User: The target is a CxC6 like cysteine cluster associated with KDZ domain-containing protein from Sistotremastrum, possibly just one domain of it: MCQRVMTGQKYVCGHFIPVQVAATIDCGNRRCEKSINHPDHCHRVGCTTRWGPDKEQIVETVAQRCRSCESFEHGHADRR

The starting design is a 79-residue minibinder: SRKKMKELIKIIEEILKIYERAQGRASKDFKQYFEAVAKKGSLRSFRNLLEILKLAVKNIDDKELKKLIKKFEEVLKQQ

Predicted starting complex, target first:
């Protein structure tokens, strides 16, 4: 299956926060409808139409906890 | 430097032409990403672009494309 390269930020809590799809990794498979190698007039049943898992690419590290981790800790009665 | 940044942009524009011929509509995301990098103009953003480019072209068998990527990497490493 073809994959997308998803750029994102890595936070100090270890979470990856996606930002932007930056490219396609073509699988080269003739049976993949996402591939440039798929025939234009393909009549075959069962060609894949799905993306494979995104390839995560860290383009920035952020020296703080992500929004979700910060909200979880500040969701208690003591809000600062 | 400005001269280094202009050279990097020139190389990537050549790479994009070849990539667009090889990948057609699949080049849209990379073209948009390149435009964002060129606007930002930082060495870090160009290093990130190189890493993404290596992933994007790994299944493309084109000698000129490989030469241009190597040239881009060499310019990035200059001081």
């Amino acid at each position: 299956m073809c994959q997308r390269v998803m750029t994102g930020q890595k936070y100090v809590c270890g979470h990856f926060i996606p930002v932007q799809v930056a490219a396609t990794i073509d699988c080269g498979n003739r049976r993949c409808e996402k591939s440039i190698n798929h025939p234009d007039h393909c009549h075959r049943v069962g060609c894949t139409t799905r993306w494979g898992p995104d390839k995560e690419q860290i383009v920035e590290t952020v020296a703080q906890r992500c929004r979700s981790c910060e909200s979880f800790e500040h969701g208690h009665a003591d809000r600062r | 430097s400005r001269k280094k940044m202009k050279e990097l942009i020139k190389i990537i524009e050549e790479i994009l032409k070849i990539y667009e011929r090889a990948q057609g509509r699949a080049s849209k995301d990379f073209k948009q990403y390149f435009e964002a990098v060129a606007k930002k103009g930082s060495l870090r953003s160009f290093r990130n672009l190189l890493e993404i480019l290596k992933l994007a072209v790994k299944n493309i068998d084109d000698k000129e494309l490989k030469k241009l990527i190597k040239k881009f990497e060499e310019v990035l490493k200059q001081q």

Where do they meet?

Expert: Mainly along the target's strands. The binder's second helix lies against target V21 to T24, while its third covers target V5, T7, A22, I25, K55 and Q57 and reaches the loop residue V59. All structures and outcomes here are computed predictions, not measurements, and real binding may differ. Each variant is compared with the working design, meaning the best so far.

User: Binder Q23, in the first helix, grazes target D26 and I36. Is Q23→E likely to hurt the interaction?

Expert: Yes, it is predicted to hurt. The binder adopts a different pose, with E23 just brushing target Q20. Repulsion between the new carboxylate and target D26 is a plausible cause.

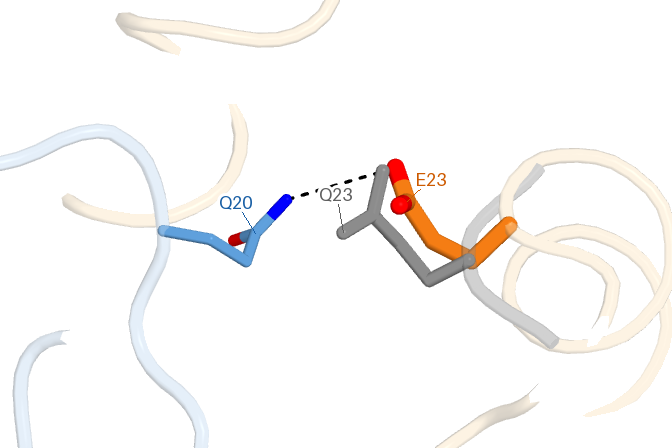
Q23→E near target Q20, with the old binder laid onto the new pose; the old side chain is gray, the new one orange and target residues blue. Here and below, any dashes link polar atoms that lie close in one sampled model; some don't hold up in repeat predictions, and the text doesn't count them.

User: Binder I52, in the third helix, rests on target V5, T7, A22 and Q57. True or false: I52→F would favor binding.

Expert: False; it is predicted to strongly disfavor binding. No reliable pose emerges, perhaps because a phenyl ring is too large for the space against these strands.

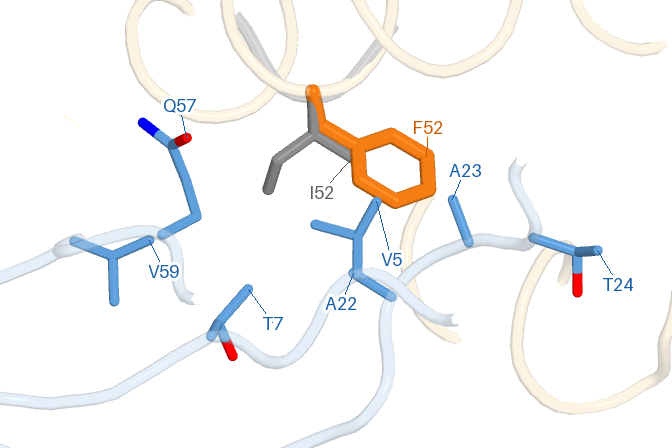
I52→F laid onto the earlier pose, among target V5, T7, A22 and Q57.

User: One turn along, binder L55 contacts target V5, I25 and K55. What does L55→S do to affinity?

Expert: It sharply reduces predicted affinity, and the binder cannot be placed with confidence. Small, polar serine probably fails to cover the hydrophobic patch formed by target V5 and I25.

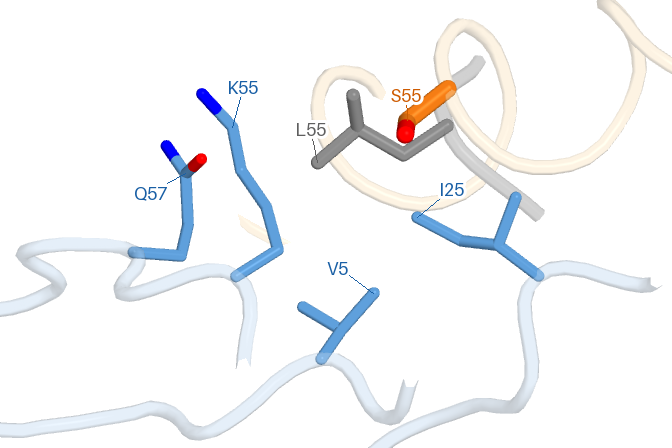
L55→S laid onto the earlier pose, beside target V5, I25, K55 and Q57.

User: Binder F30, in the second helix, lies against target A23 and shares a backbone-to-backbone hydrogen bond with target A22. Is F30→Y likely to hurt?

Expert: Yes, the prediction is far worse, with no dependable pose. Tyrosine adds only a hydroxyl, which suggests little room here for extra length or polarity.

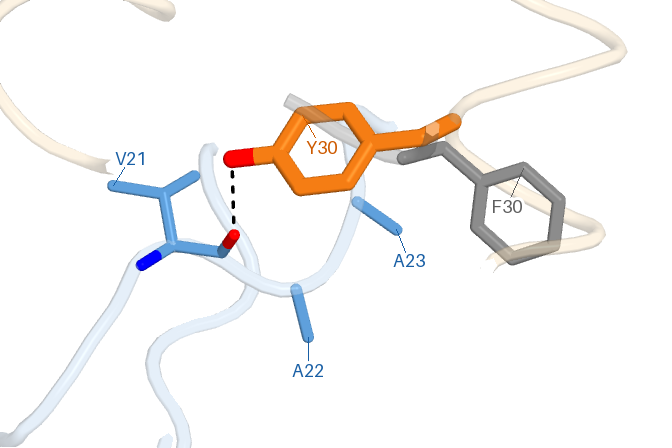
F30→Y with target V21, A22 and A23.

User: Binder E14, in the first helix, has no lasting target contact. True or false: E14→Q would favor binding.

Expert: False; predicted binding is about the same. Q14 makes no steady contact either, so this charge seems to matter little. The starting sequence remains the working design.

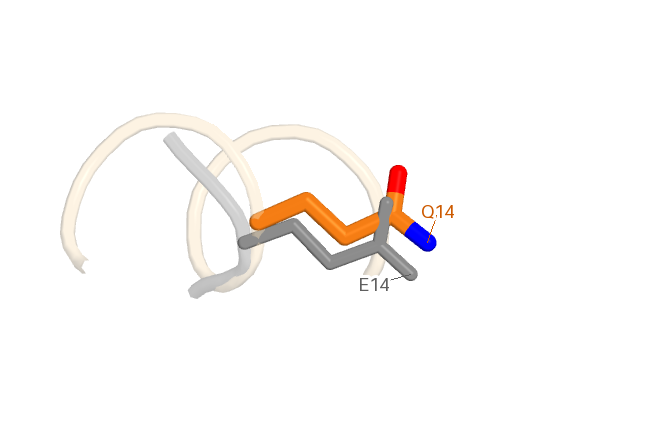
E14→Q, with no target residue close enough to draw.

User: Binder A36, in the second helix, also lacks a steady contact. What does A36→Q do to affinity?

Expert: It raises predicted affinity, and Q36 joins the working design. The longer side chain just reaches target Q20, while binder I52 loses contact with target T7. These small changes do not clearly explain the gain.

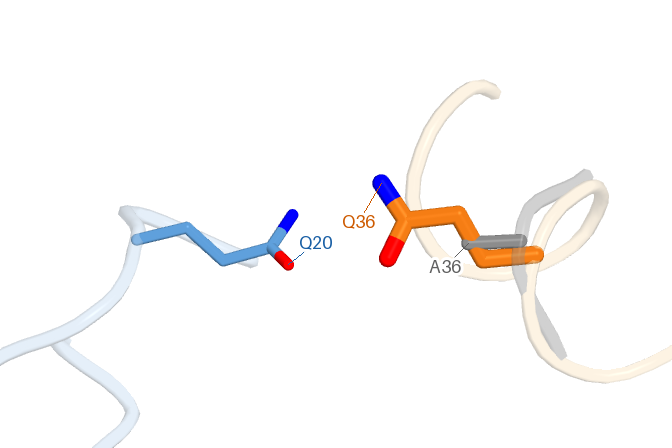
A36→Q beside target Q20.

User: Binder A26 in the second helix sits against target T24, binder E51 in the third grazes target Q57, and binder loop residue N59 hydrogen-bonds to the backbone of target D26. Is A26→V/E51→L/N59→V likely to hurt?

Expert: Yes, it is expected to hurt badly, and the pose becomes uncertain. Valine's side chain cannot replace the N59 hydrogen bond, which may contribute, but no single mutation can be blamed.

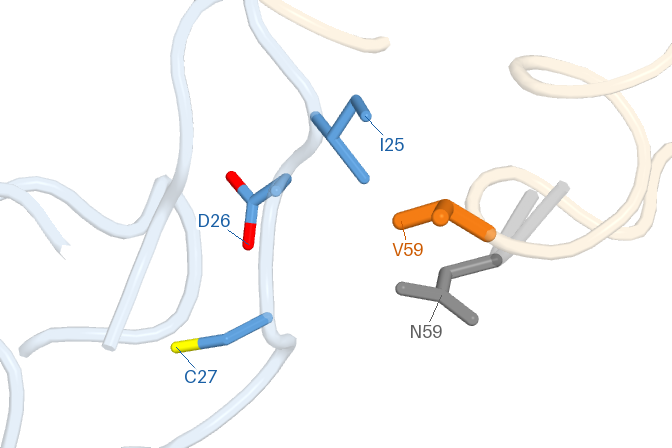
N59→V laid onto the earlier pose, near target I25, D26 and C27.

User: Binder Y33, in the second helix, leans on target T7 and A22. True or false: Y33→W would favor binding.

Expert: False; modelled binding is much poorer. W33 keeps target A22 but loses T7, and binder Y19 loses its hydrogen bond to the backbone of target T24. The broader ring may disturb how the helices sit on the strands.

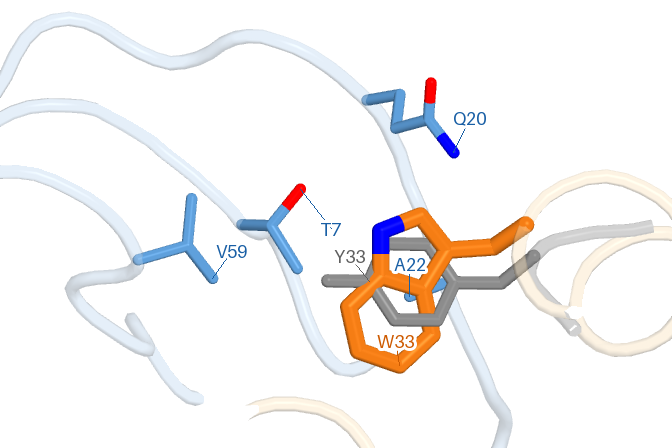
Y33→W among target T7, Q20, A22 and V59.

User: The binder's own A22, in the first helix, brushes target I36. Binder A26 contacts target T24, and binder Q36 grazes target Q20. What does A22→I/A26→S/Q36→R do to affinity?

Expert: It greatly reduces predicted affinity. The binder sits differently, with I22 and S26 making no steady contact and R36 only skimming target I36. Added bulk, polarity or charge could each be responsible.

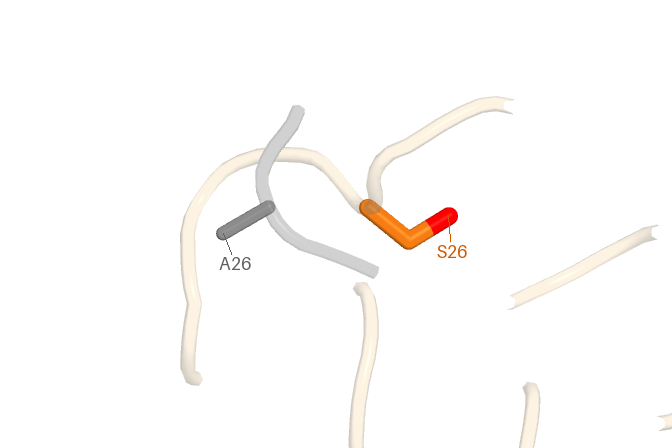
A26→S, with the old binder laid onto the new pose and no target residue close enough to draw.

User: Back to binder F30, with its ring on target A23 and its backbone bonded to target A22. Is F30→L likely to hurt?

Expert: No, it is predicted to help, and L30 is carried forward. The backbone bond survives, though packing on target A23 goes. Binder D29 gains contact with target A22, and binder A26 loosens from target T24. Given the tyrosine result, a smaller nonpolar side chain may let this helix settle more comfortably.

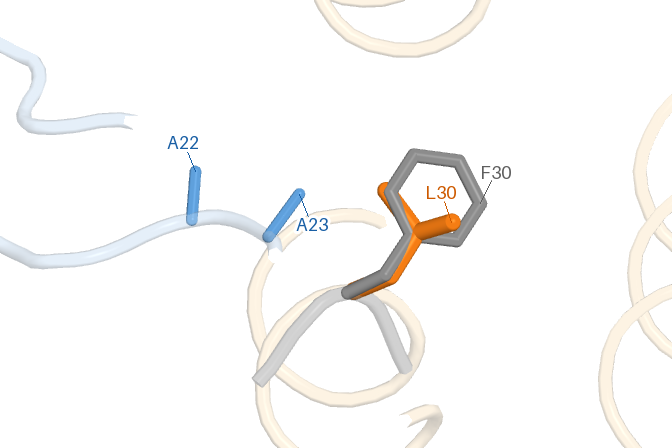
F30→L beside target A22 and A23.

User: Binder Q23 now rests on target D26, and binder L55 on target V5 and K55. Binder N48, in the third helix, touches target V59 and hydrogen-bonds to its backbone. True or false: Q23→V/N48→Q/L55→N would favor binding.

Expert: False; it is expected to disfavor binding heavily, leaving no trustworthy pose. A polar residue at 55 echoes the serine variant, though the other mutations may also contribute.

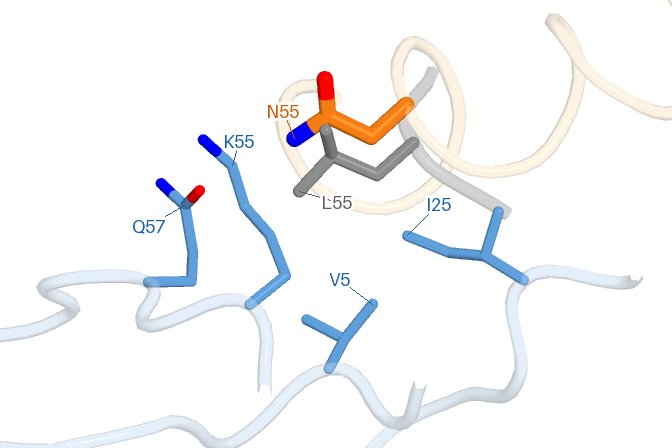
L55→N laid onto the earlier pose, near target V5, I25, K55 and Q57.

User: Binder I52 currently contacts target V5 and A22. What does I52→V do to affinity?

Expert: It reduces predicted affinity. V52 keeps both partners, but binder Q23, D29 and Y33 lose their packing on target D26, A22 and Q20, respectively. With phenylalanine apparently too large, valine may be too small to seat the surrounding interface.

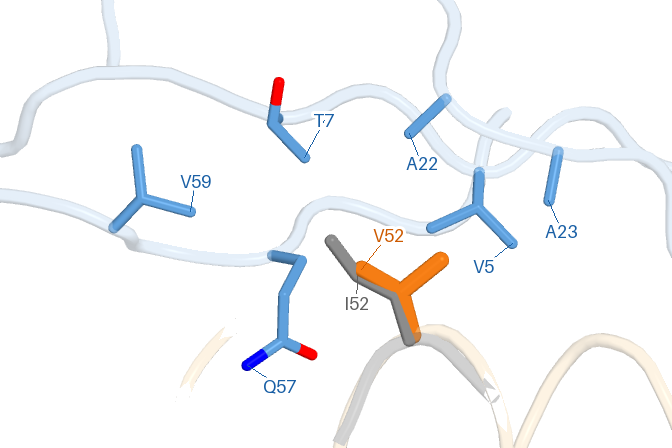
I52→V among target V5, T7, A22 and Q57.

User: Binder Q23 meets target D26, binder I52 meets target V5 and A22, and binder A56 in the third helix grazes target A23 and T24. Is Q23→F/I52→Y/A56→N likely to hurt?

Expert: Yes, the predicted harm is large, and no convincing pose is found. Crowding by a ring at 52 would fit the earlier results, but all three side chains grow, so the cause is unresolved.

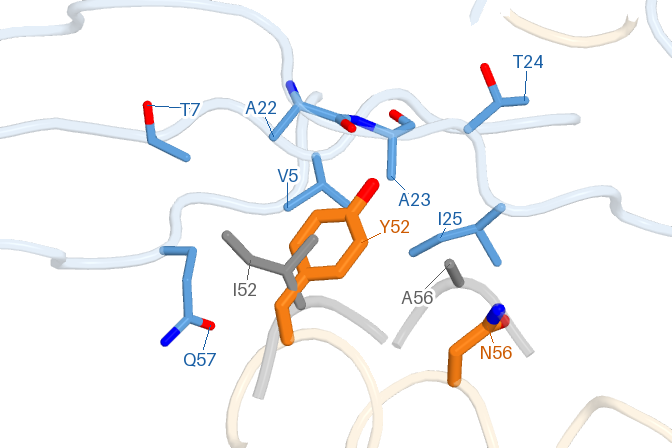
I52→Y/A56→N laid onto the earlier pose, near target V5, A22, A23 and T24.

User: Take binder Q23 and I52 again, plus L30 with its backbone bond to target A22. True or false: Q23→S/L30→H/I52→F would favor binding.

Expert: False; computed binding is far worse, and the binder's placement is unreliable. I52→F does similar damage alone, so this says little about serine or histidine.

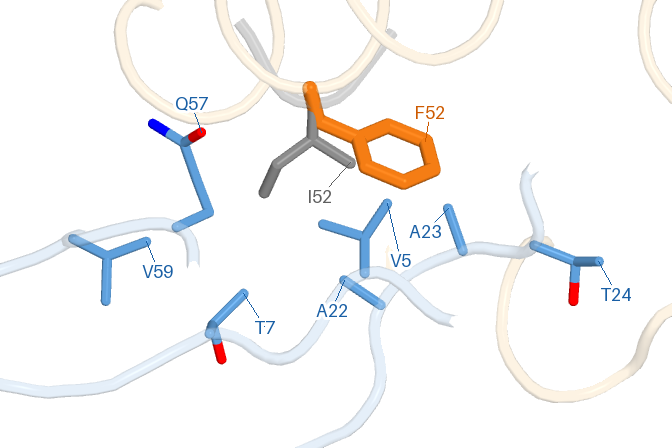
I52→F in this variant, laid onto the earlier pose near target V5, T7, A22 and Q57.

User: Binder Y33 touches target T7, Q20 and A22, binder N48 bonds to target V59, and binder K58 in the third helix lies on target I25. What does Y33→V/N48→I/K58→Y do to affinity?

Expert: It cuts expected affinity steeply, with no well-defined pose. Losing the ring at 33 could cost packing, but the three effects cannot be separated.

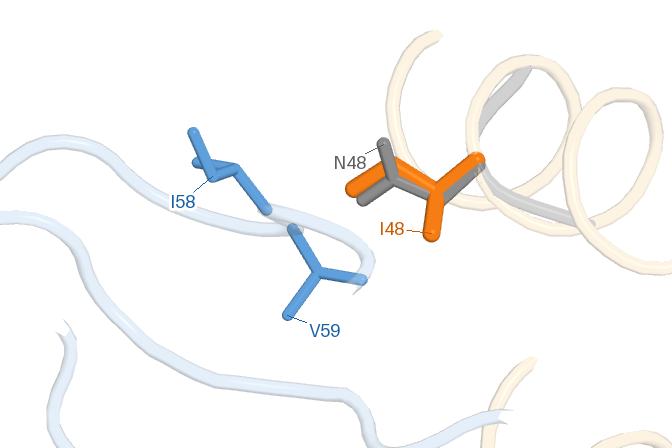
N48→I laid onto the earlier pose, beside target I58 and V59.

User: Binder A26 now only brushes target T24. Is A26→N likely to hurt?

Expert: Yes, it is predicted to hurt. The binder takes another pose, in which N26 has no steady partner. The larger polar side chain may not fit this design's arrangement.

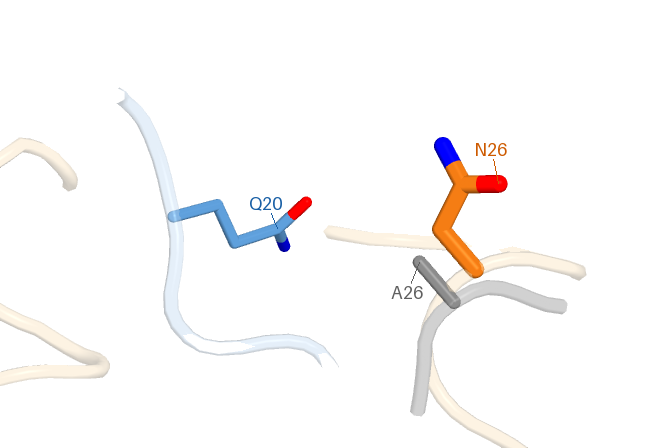
A26→N near target Q20, with the old binder laid onto the new pose.

User: Binder A26 still brushes target T24, binder N48 bonds to target V59, and binder K58 lies on target I25. True or false: A26→N/N48→P/K58→Q would favor binding.

Expert: True, according to the prediction, and all three enter the working design. Binder N26 rests on target T24 and hydrogen-bonds to target D26 and the backbone of target K34. Binder P48 keeps contact with target V59 without the hydrogen bond, and binder Q58 stays on target I25.

Elsewhere, binder Q23 gains a hydrogen bond to target D26, and binder L30 reaches target A23, while binder Y33 and L55 release target Q20 and K55, respectively. Amides are good donors to carboxylates and backbone carbonyls, but A26→N alone fares worse. Perhaps P48, Q58 or both permit a seating in which those bonds can form.

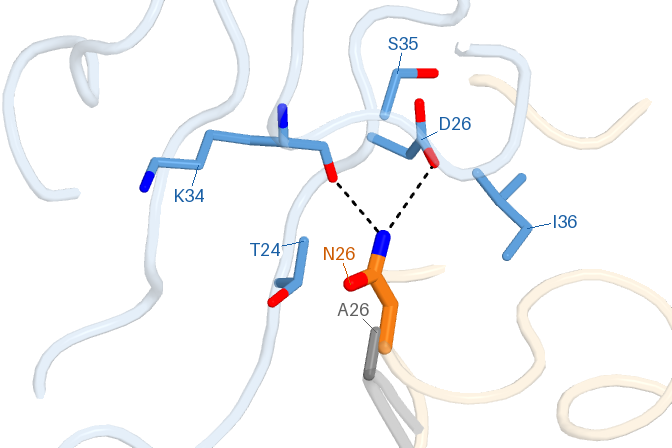
A26→N among target T24, D26, K34, S35 and I36.

User: Binder L55 now covers target V5 and I25. What does L55→H do to affinity?

Expert: It lowers predicted affinity a great deal. The pose shifts, and H55 touches target I25 and K55 but not V5. Binder Q23 and N26 lose their hydrogen bonds to target D26, and N26 also loses its bond to target K34. A flat, polar ring probably fits the hydrophobic patch poorly, pulling those bonds out of alignment.

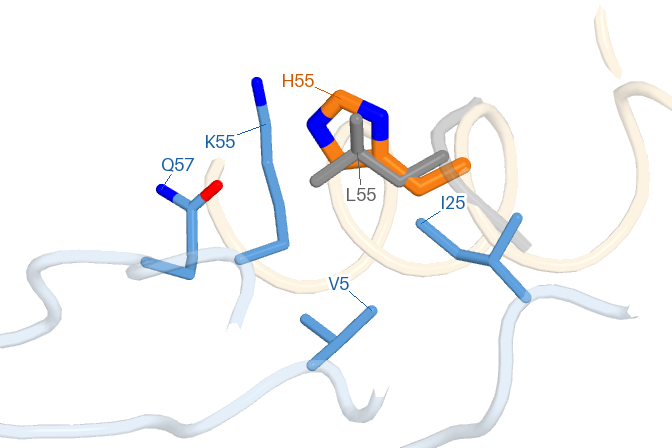
L55→H beside target V5, I25, K55 and Q57.

User: Which design is best overall?

Expert: The one carrying A26→N/F30→L/A36→Q/N48→P/K58→Q, which has a confidently modelled interface and is predicted to bind far better than the start: SRKKMKELIKIIEEILKIYERAQGRNSKDLKQYFEQVAKKGSLRSFRPLLEILKLAVQNIDDKELKKLIKKFEEVLKQQ

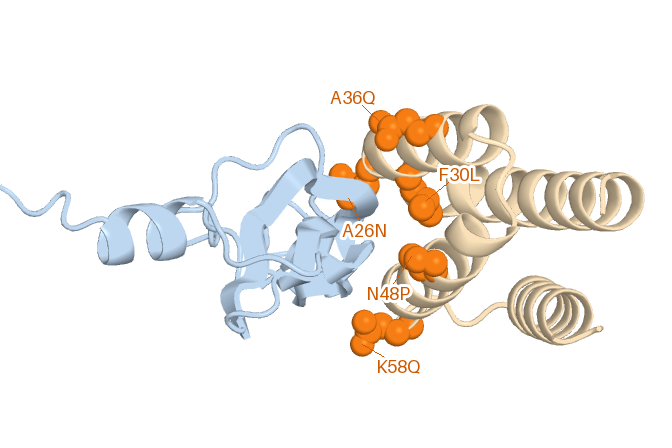
The final complex, with the target pale blue, the binder pale orange and side chains that differ from the start as orange spheres.

User: What does this target want from a binder?

Expert: The predictions favor closely fitted nonpolar side chains against its strands: isoleucine at binder 52 over target V5 and A22, leucine at 55 over target V5 and I25, and leucine at 30, whose backbone bonds to target A22. Tyrosine at 33 is preferred to tryptophan over target T7 and A22.

Around that core, they favor amides at binder 23, 26 and 59, all hydrogen-bonding to the side chain or backbone of target D26. Nearby, binder R25 bonds to the backbone of target S35 and rests on target I36. Asparagine at 26 is favored only in the company of P48 and Q58, and glutamine at 36 helps for unclear reasons.

They argue against aromatic rings or the shorter valine at binder 52, polar residues at 55, tyrosine at 30 and glutamate at 23, next to the target's acidic D26.